The antibody Fv studied here covers a mixed surface on a DUF424 family protein from Nitrososphaerota, made up of a loop near the N-terminus, strands bearing leucines and lysines, and a helix carrying glutamates.

The target sequence is: MHVEQNRQSRRLMSEEYAVRKMLYKGSLMVNICDKELLGRTLKEGELEVNISKDYFYEQLMDKEGIIALLKECSIANLVGEKTIENALRLKLASELSIRRIDNVPFLMIFKFTSGY

The starting design is: VH: DVQLQESGPSLVKPSQTLSLTCSVTGDSISDGSWSWIRKFPGNRLEYMGYVYDEIFKNYNPSLKSRISITRDTSKNQYYLDLNSVTTEDTATYYCANVGQVYWGQGTLVTVSA VL: DIVLTQSPATLSVTPGNSVSLSCRASQSVFSALHWYQQKSHESPRLLIKYAYIRVSGIPSRFRGRGRGTRFRLSINSVETEDFGMYFCQQSFGVNSTFGGGTKLEIK

Predicted structure:
Amino acid sequence: MHVEQNRQSRRLMSEEYAVRKMLYKGSLMVNICDKELLGRTLKEGELEVNISKDYFYEQLMDKEGIIALLKECSIANLVGEKTIENALRLKLASELSIRRIDNVPFLMIFKFTSGY
Amino acid sequence: DVQLQESGPSLVKPSQTLSLTCSVTGDSISDGSWSWIRKFPGNRLEYMGYVYDEIFKNYNPSLKSRISITRDTSKNQYYLDLNSVTTEDTATYYCANVGQVYWGQGTLVTVSA
Amino acid sequence: DIVLTQSPATLSVTPGNSVSLSCRASQSVFSALHWYQQKSHESPRLLIKYAYIRVSGIPSRFRGRGRGTRFRLSINSVETEDFGMYFCQQSFGVNSTFGGGTKLEIK
Repeated sequence: MHVEQNRQSRRLMSEEYAVRKMLYKGSLMVNICDKELLGRTLKEGELEVNISKDYFYEQLMDKEGIIALLKECSIANLVGEKTIENALRLKLASELSIRRIDNVPFLMIFKFTSGY
Repeated sequence: DVQLQESGPSLVKPSQTLSLTCSVTGDSISDGSWSWIRKFPGNRLEYMGYVYDEIFKNYNPSLKSRISITRDTSKNQYYLDLNSVTTEDTATYYCANVGQVYWGQGTLVTVSA
Repeated sequence: DIVLTQSPATLSVTPGNSVSLSCRASQSVFSALHWYQQKSHESPRLLIKYAYIRVSGIPSRFRGRGRGTRFRLSINSVETEDFGMYFCQQSFGVNSTFGGGTKLEIK
């Protein structure tokens, strides 16, 4: 059987996510956004929010990479439709927890650990 | 299918700039991030850095004062410039996509007086 | 930098037998650990990504496991085409790093 290398390459070449990772007392925290949102200023009434490189970018990652991080992290700060869809598919949060600013969705996930 | 091919000099003198080109066929470089990796004598691999565009790029801290990775989407090429080379920069240089599924065949660059 | 230590440096095996290659990280890389094969005069070939995800086209005899600081690549029923160098790579840190490699050779 001929293996579909094109599907595998396409996944690995679709780096659609900006990611910043942080370790706090051994716990993994991730900030992930759709890469096209980086640097944008969102406006809603008097509110201005900048989706800054300092918070969301230390590297670009593909879908498989962010799925691995979402499974491993204790805290996730997520911005954008593509990013958040992954968390919803993993059942890490409800659509009811999504806040929209200038039609851009934001989602923060806190996971409970069984550690004492 | 996606293919990457390195090109450039095989011999560079100390203190000069090493300049390599990666030509990509079978896909557009505008949709991904593209890296340079080198293999020293003795089988040690070093990740040098990547470029997505002029804003989103990252360099190995040990090289960041000497390295530049740039791209030209109209030619579907990306480039490595490594300044002030020494004999310790002698290596086989590979271009590869980030995710390292596609690799060029590698080009040996020797730094020698 | 996150240092990856591979062991053993050389592993001799008779075709048909199974082996396990080790990669240890100096700090947790969670699941961001990848395995490559490199045969003489060839470019590296990605085998396993994110600890256990086999890349399309890689035979099922290659299996990865591990999390955190300890990872293994298993090759069940080694075939003659499997001999060569094996490297681990971590992508958790901003500066990605490689292990020193394990040479798999015929016994």

All structures and effects described here are computational predictions, not measurements. Numbering is sequential along each chain; binder residues are marked HC (heavy chain) or LC (light chain), and unmarked residues belong to the target. Each design modifies the current lead, initially the starting design.

HC W34Y replaces a CDR-H1 tryptophan that rests against target Met13. If it is made, the current lead is predicted to remain the better binder. The variant has no reliable pose, so a need for the larger ring is only an inference.

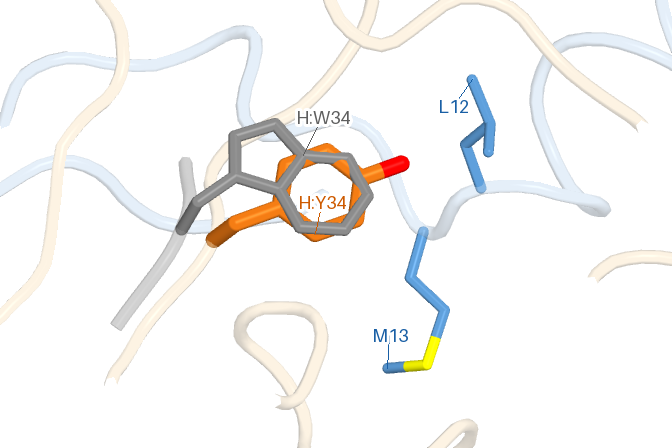
HC W34Y beside target Leu12 and Met13, with the old side chain gray, the new one orange and target residues blue. Only one of the repeated predictions is pictured each time, with dashes for its possible hydrogen bonds; the text follows the consensus of the predictions, so the two can differ.

HC S33Y/V98I with LC Y50H alters two residues contacting Glu15, the serine through hydrogen bonds, and a CDR-L2 ring lying on Glu64, Gly65 and Ala68. Together they are predicted to hurt binding severely. No dependable pose emerges, and no single change can be blamed.

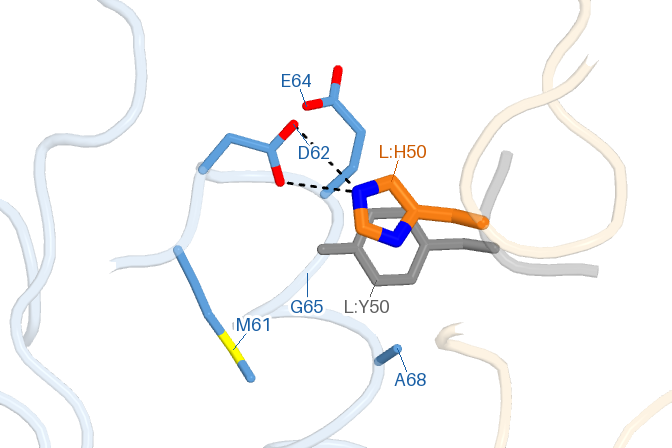
LC Y50H near target Glu64, Gly65 and Ala68.

HC K57T changes a CDR-H2 lysine whose backbone hydrogen-bonds to target Tyr57. This design is expected to engage the target about as tightly as the current lead. Threonine only grazes Tyr57, suggesting that the lysine contributes little.

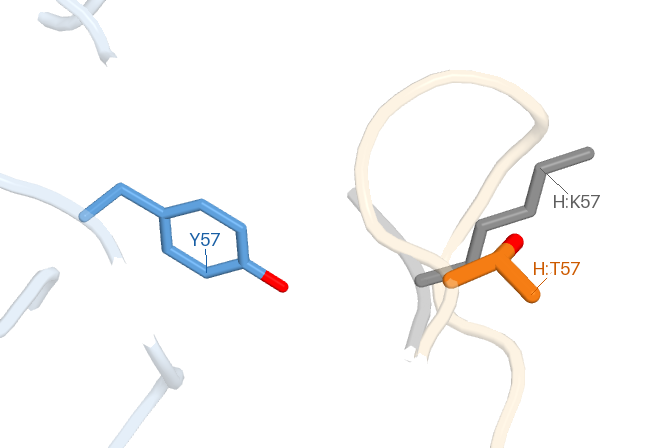
HC K57T beside target Tyr57.

HC I55E with LC V94L replaces a CDR-H2 isoleucine that contacts Lys53 and a CDR-L3 valine lying against Glu58. The variant is a much stronger predicted binder and becomes the current lead. HC Glu55 forms a salt bridge with Lys53 and LC Leu94 stays against Glu58, while HC Tyr50 loses its hydrogen bond to Tyr57. Charge pairing and fuller packing are both plausible causes.

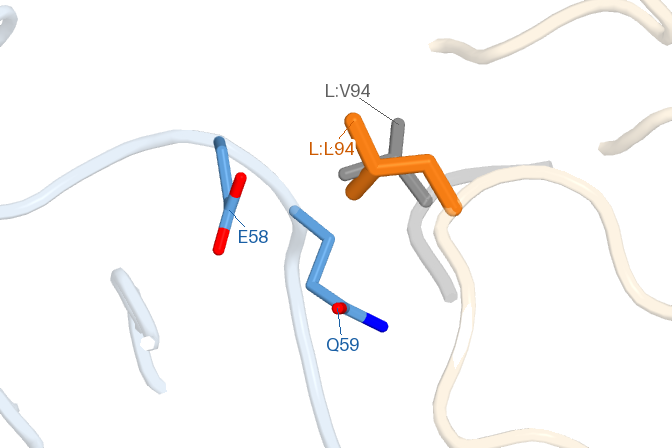
LC V94L beside target Glu58 and Gln59.

HC S33F enlarges a CDR-H1 serine that has no persistent contact in the current lead. Modelled binding drops sharply, and no pose can be trusted. Both designs with an aromatic residue here fare badly, which suggests limited room.

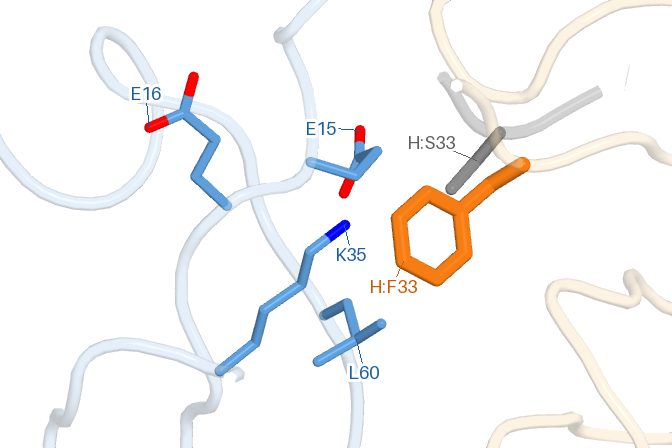
HC S33F near target Glu15, Lys35 and Leu60.

LC F92W changes a CDR-L3 ring that sits on Lys21 and Leu28, its backbone hydrogen-bonded to Lys21. Predicted binding deteriorates. Tryptophan keeps these contacts and reaches Leu23, but LC Ser31 and LC Arg67 lose packing against Glu72, and HC Tyr102 against Leu12. The larger ring may unsettle the wider fit.

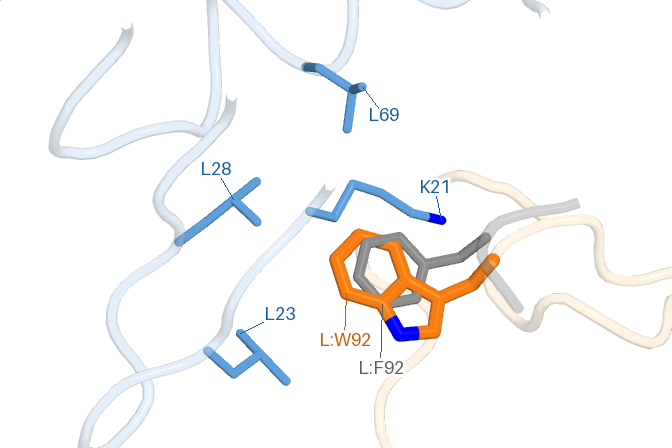
LC F92W among target Lys21, Leu23 and Leu28.

HC Y102K with LC S31R/F92L alters that same phenylalanine, a CDR-H3 tyrosine on Leu12, and a CDR-L1 serine hydrogen-bonded to Glu72. With these changes, the current lead is expected to stay the better binder. LC Arg31 pairs with Glu72, but HC Lys102 finds no stable partner and LC Leu92 only brushes the target. The pose shifts and the salt bridge to Lys53 breaks, so the new charge pair apparently cannot offset the losses.

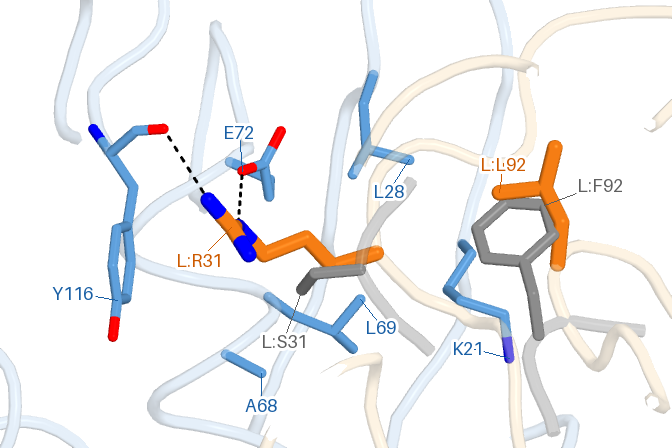
LC S31R/F92L near target Lys21, Leu28 and Glu72.

LC K49I replaces a framework lysine that forms a salt bridge with Glu64. The change is computed to hurt binding greatly and leaves no credible pose. Isoleucine cannot balance the glutamate's charge, a likely reason for the loss.

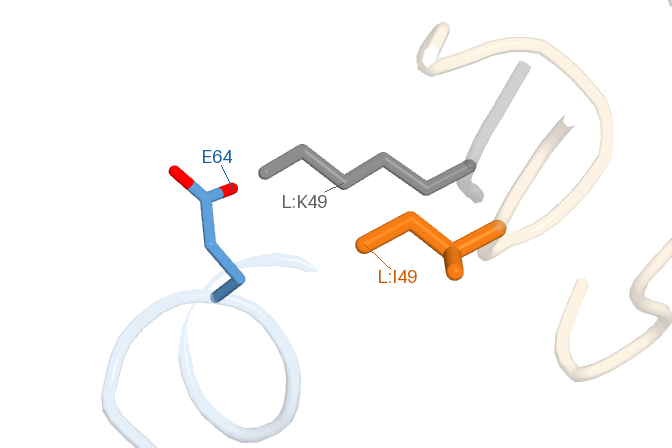
LC K49I beside target Glu64.

HC E55D shortens the acidic side chain paired with Lys53. The design is predicted to bind about as tightly as the current lead, which is retained. Aspartate makes no lasting contact, so this salt bridge seems dispensable and may not explain the earlier gain.

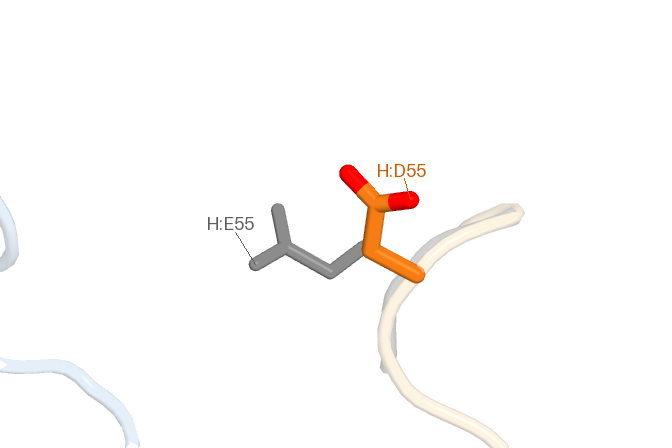
HC E55D, with the old binder overlaid on the new pose and no target residue near enough to draw.

LC G93A adds a methyl group to a CDR-L3 glycine that grazes Lys21. This variant is a stronger binder in the model and becomes the current lead. Alanine has no consistent target contact, although HC Asp27 now meets Leu12. Local contacts do not explain the gain; a stiffer loop is one possibility.

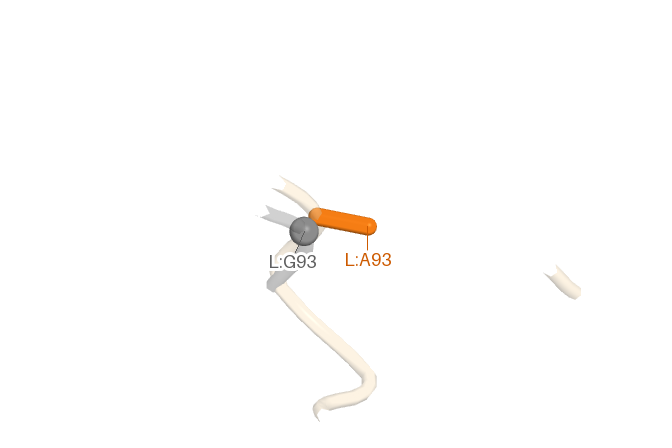
LC G93A, with no target residue near enough to draw.

HC G32Y places a ring at a CDR-H1 glycine that only skims Glu15. Predicted binding rises, and the change is carried forward. Tyrosine lies against Leu12, Met13 and Ser14, while HC Asp27 releases Leu12 and HC Phe56 releases Leu60. Covering this partly hydrophobic loop probably outweighs those losses.

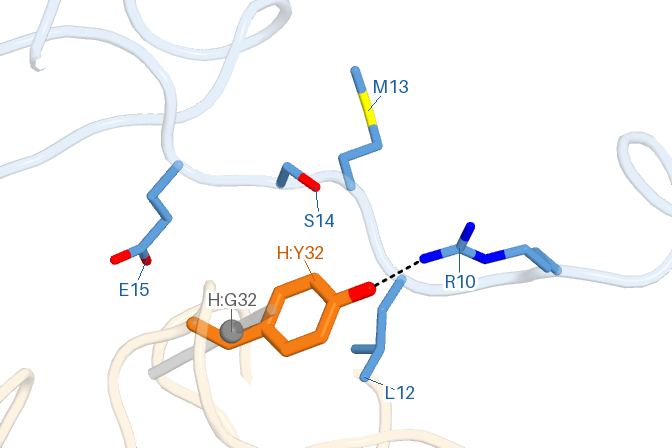
HC G32Y beside target Leu12, Met13 and Ser14.

HC K57W with LC F30R/L94Y changes the lysine grazing Tyr57, a CDR-L1 ring on Leu23, Leu28 and Glu72, and the leucine on Glu58 and Gln59. Computed binding deteriorates markedly. HC Trp57 has no steady contact, LC Tyr94 keeps only Glu58, and LC Arg30 trades its packing for a hydrogen bond to the Gly26 backbone. Uncovering the target leucines may be costly, though no change is tested alone.

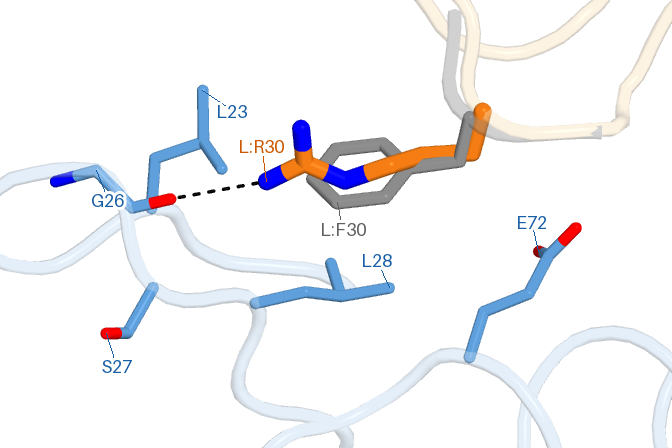
LC F30R near target Leu23, Gly26, Leu28 and Glu72.

HC K57L/G99N with LC A32F alters that lysine again, along with a CDR-H3 glycine and a CDR-L1 alanine that both lack stable contacts. With these changes, the current lead is predicted to be outperformed, and the new design replaces it. HC Asn99 hydrogen-bonds to Asp62 and LC Phe32 settles against Ala68 and Leu69, while HC Leu57 remains marginal. The added contacts probably help, but their shares cannot be separated.

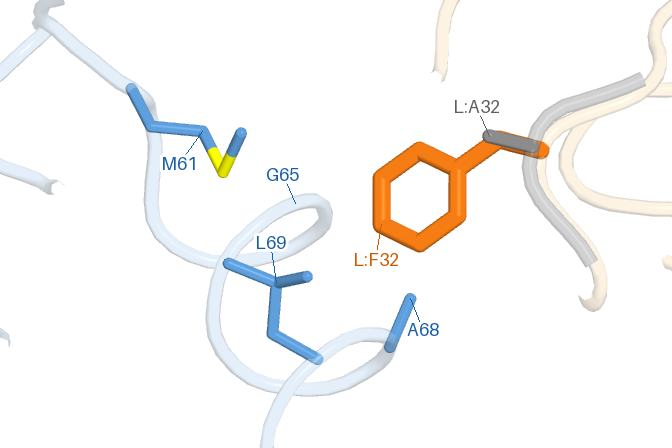
LC A32F beside target Ala68 and Leu69.

HC D31L with LC F30Y changes a CDR-H1 aspartate at the fringe of Ser14 and Glu15, and the ring on Leu23, Leu28 and Glu72. The pair neither helps nor hurts predicted binding and is set aside. HC Leu31 stays peripheral, and LC Tyr30 loses Leu23 but keeps Leu28 and Glu72, which may be enough.

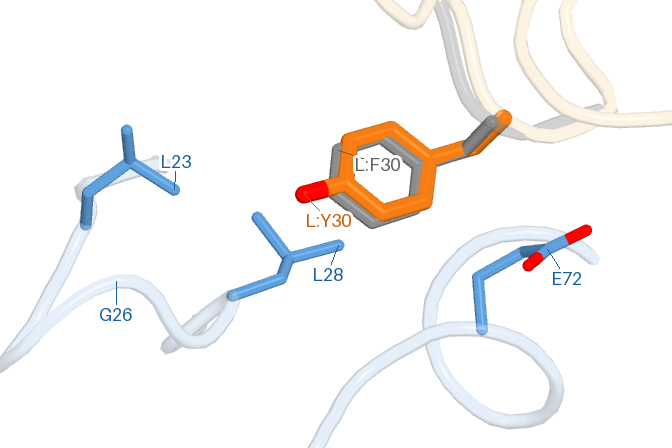
LC F30Y near target Leu23, Leu28 and Glu72.

LC Y50F removes the hydroxyl from the ring on Glu64, Gly65 and Ala68. The design is expected to bind as tightly as the current lead, which stays. Phenylalanine makes the same contacts, implying that the hydroxyl adds little.

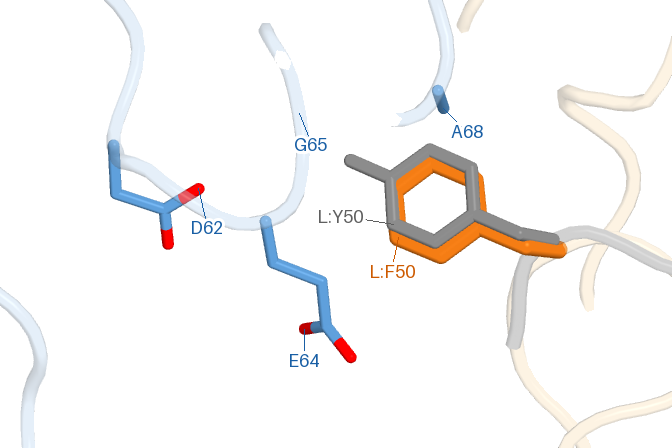
LC Y50F against target Glu64, Gly65 and Ala68.

HC Y52F with LC S56N alters a CDR-H2 tyrosine that hydrogen-bonds to Lys35 and rests on Leu60, and a CDR-L2 serine grazing Arg10. The variant is an equally effective predicted binder and is not adopted. HC Phe52 keeps Leu60 but loses the hydrogen bond, while the LC Asn56 backbone gains one to Arg10. The effects may cancel, or both may be small.

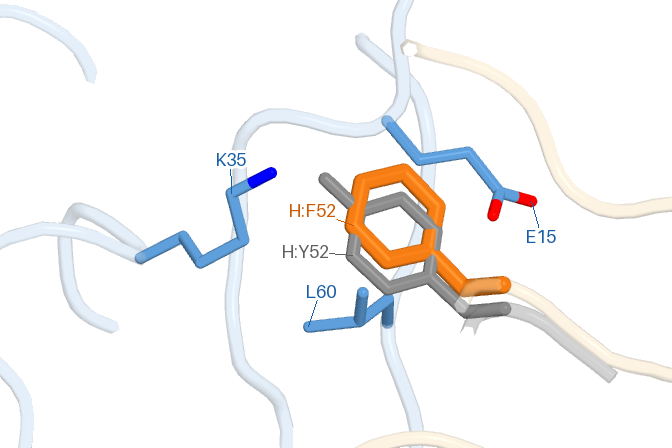
HC Y52F near target Glu15, Lys35 and Leu60.

The best design overall carries HC G32Y/I55E/K57L/G99N and LC A32F/G93A/V94L. Its modelled interface is confident, and it is predicted to bind far better than the starting design.

Its sequence is: VH: DVQLQESGPSLVKPSQTLSLTCSVTGDSISDYSWSWIRKFPGNRLEYMGYVYDEEFLNYNPSLKSRISITRDTSKNQYYLDLNSVTTEDTATYYCANVNQVYWGQGTLVTVSA VL: DIVLTQSPATLSVTPGNSVSLSCRASQSVFSFLHWYQQKSHESPRLLIKYAYIRVSGIPSRFRGRGRGTRFRLSINSVETEDFGMYFCQQSFALNSTFGGGTKLEIK

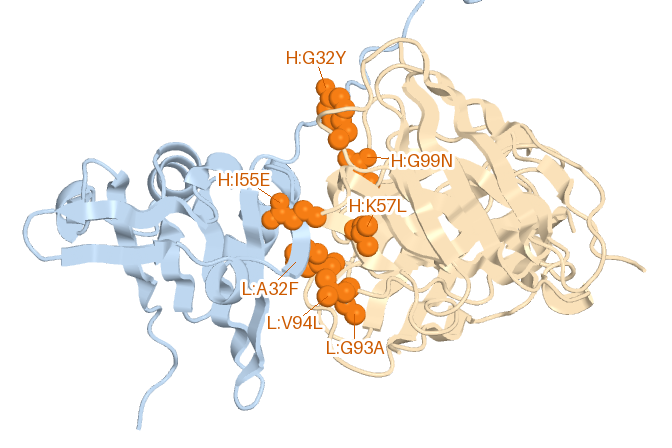
The final complex, with the target pale blue, the binder pale orange and side chains that differ from the start as orange spheres.

Against this target, the predictions favor aromatic cover of hydrophobic patches: HC Tyr32 and HC Trp34 at the Leu12 loop, LC Phe92 and a ring at LC 30 around Leu28, and tyrosine or phenylalanine at LC 50 on the helix. They also favor LC Lys49 opposite Glu64, a small residue at HC 33 and alanine at LC 93. LC Phe32, LC Leu94, HC Asn99 and an acidic residue at HC 55 belong to improved designs, although none is credited alone. HC 57 appears tolerant.

The predictions argue against aromatic bulk at HC 33, tyrosine at HC 34, tryptophan at LC 92 and loss of the charge at LC 49. More tentatively, they discourage trading packed rings for charged side chains, even when a new polar contact results.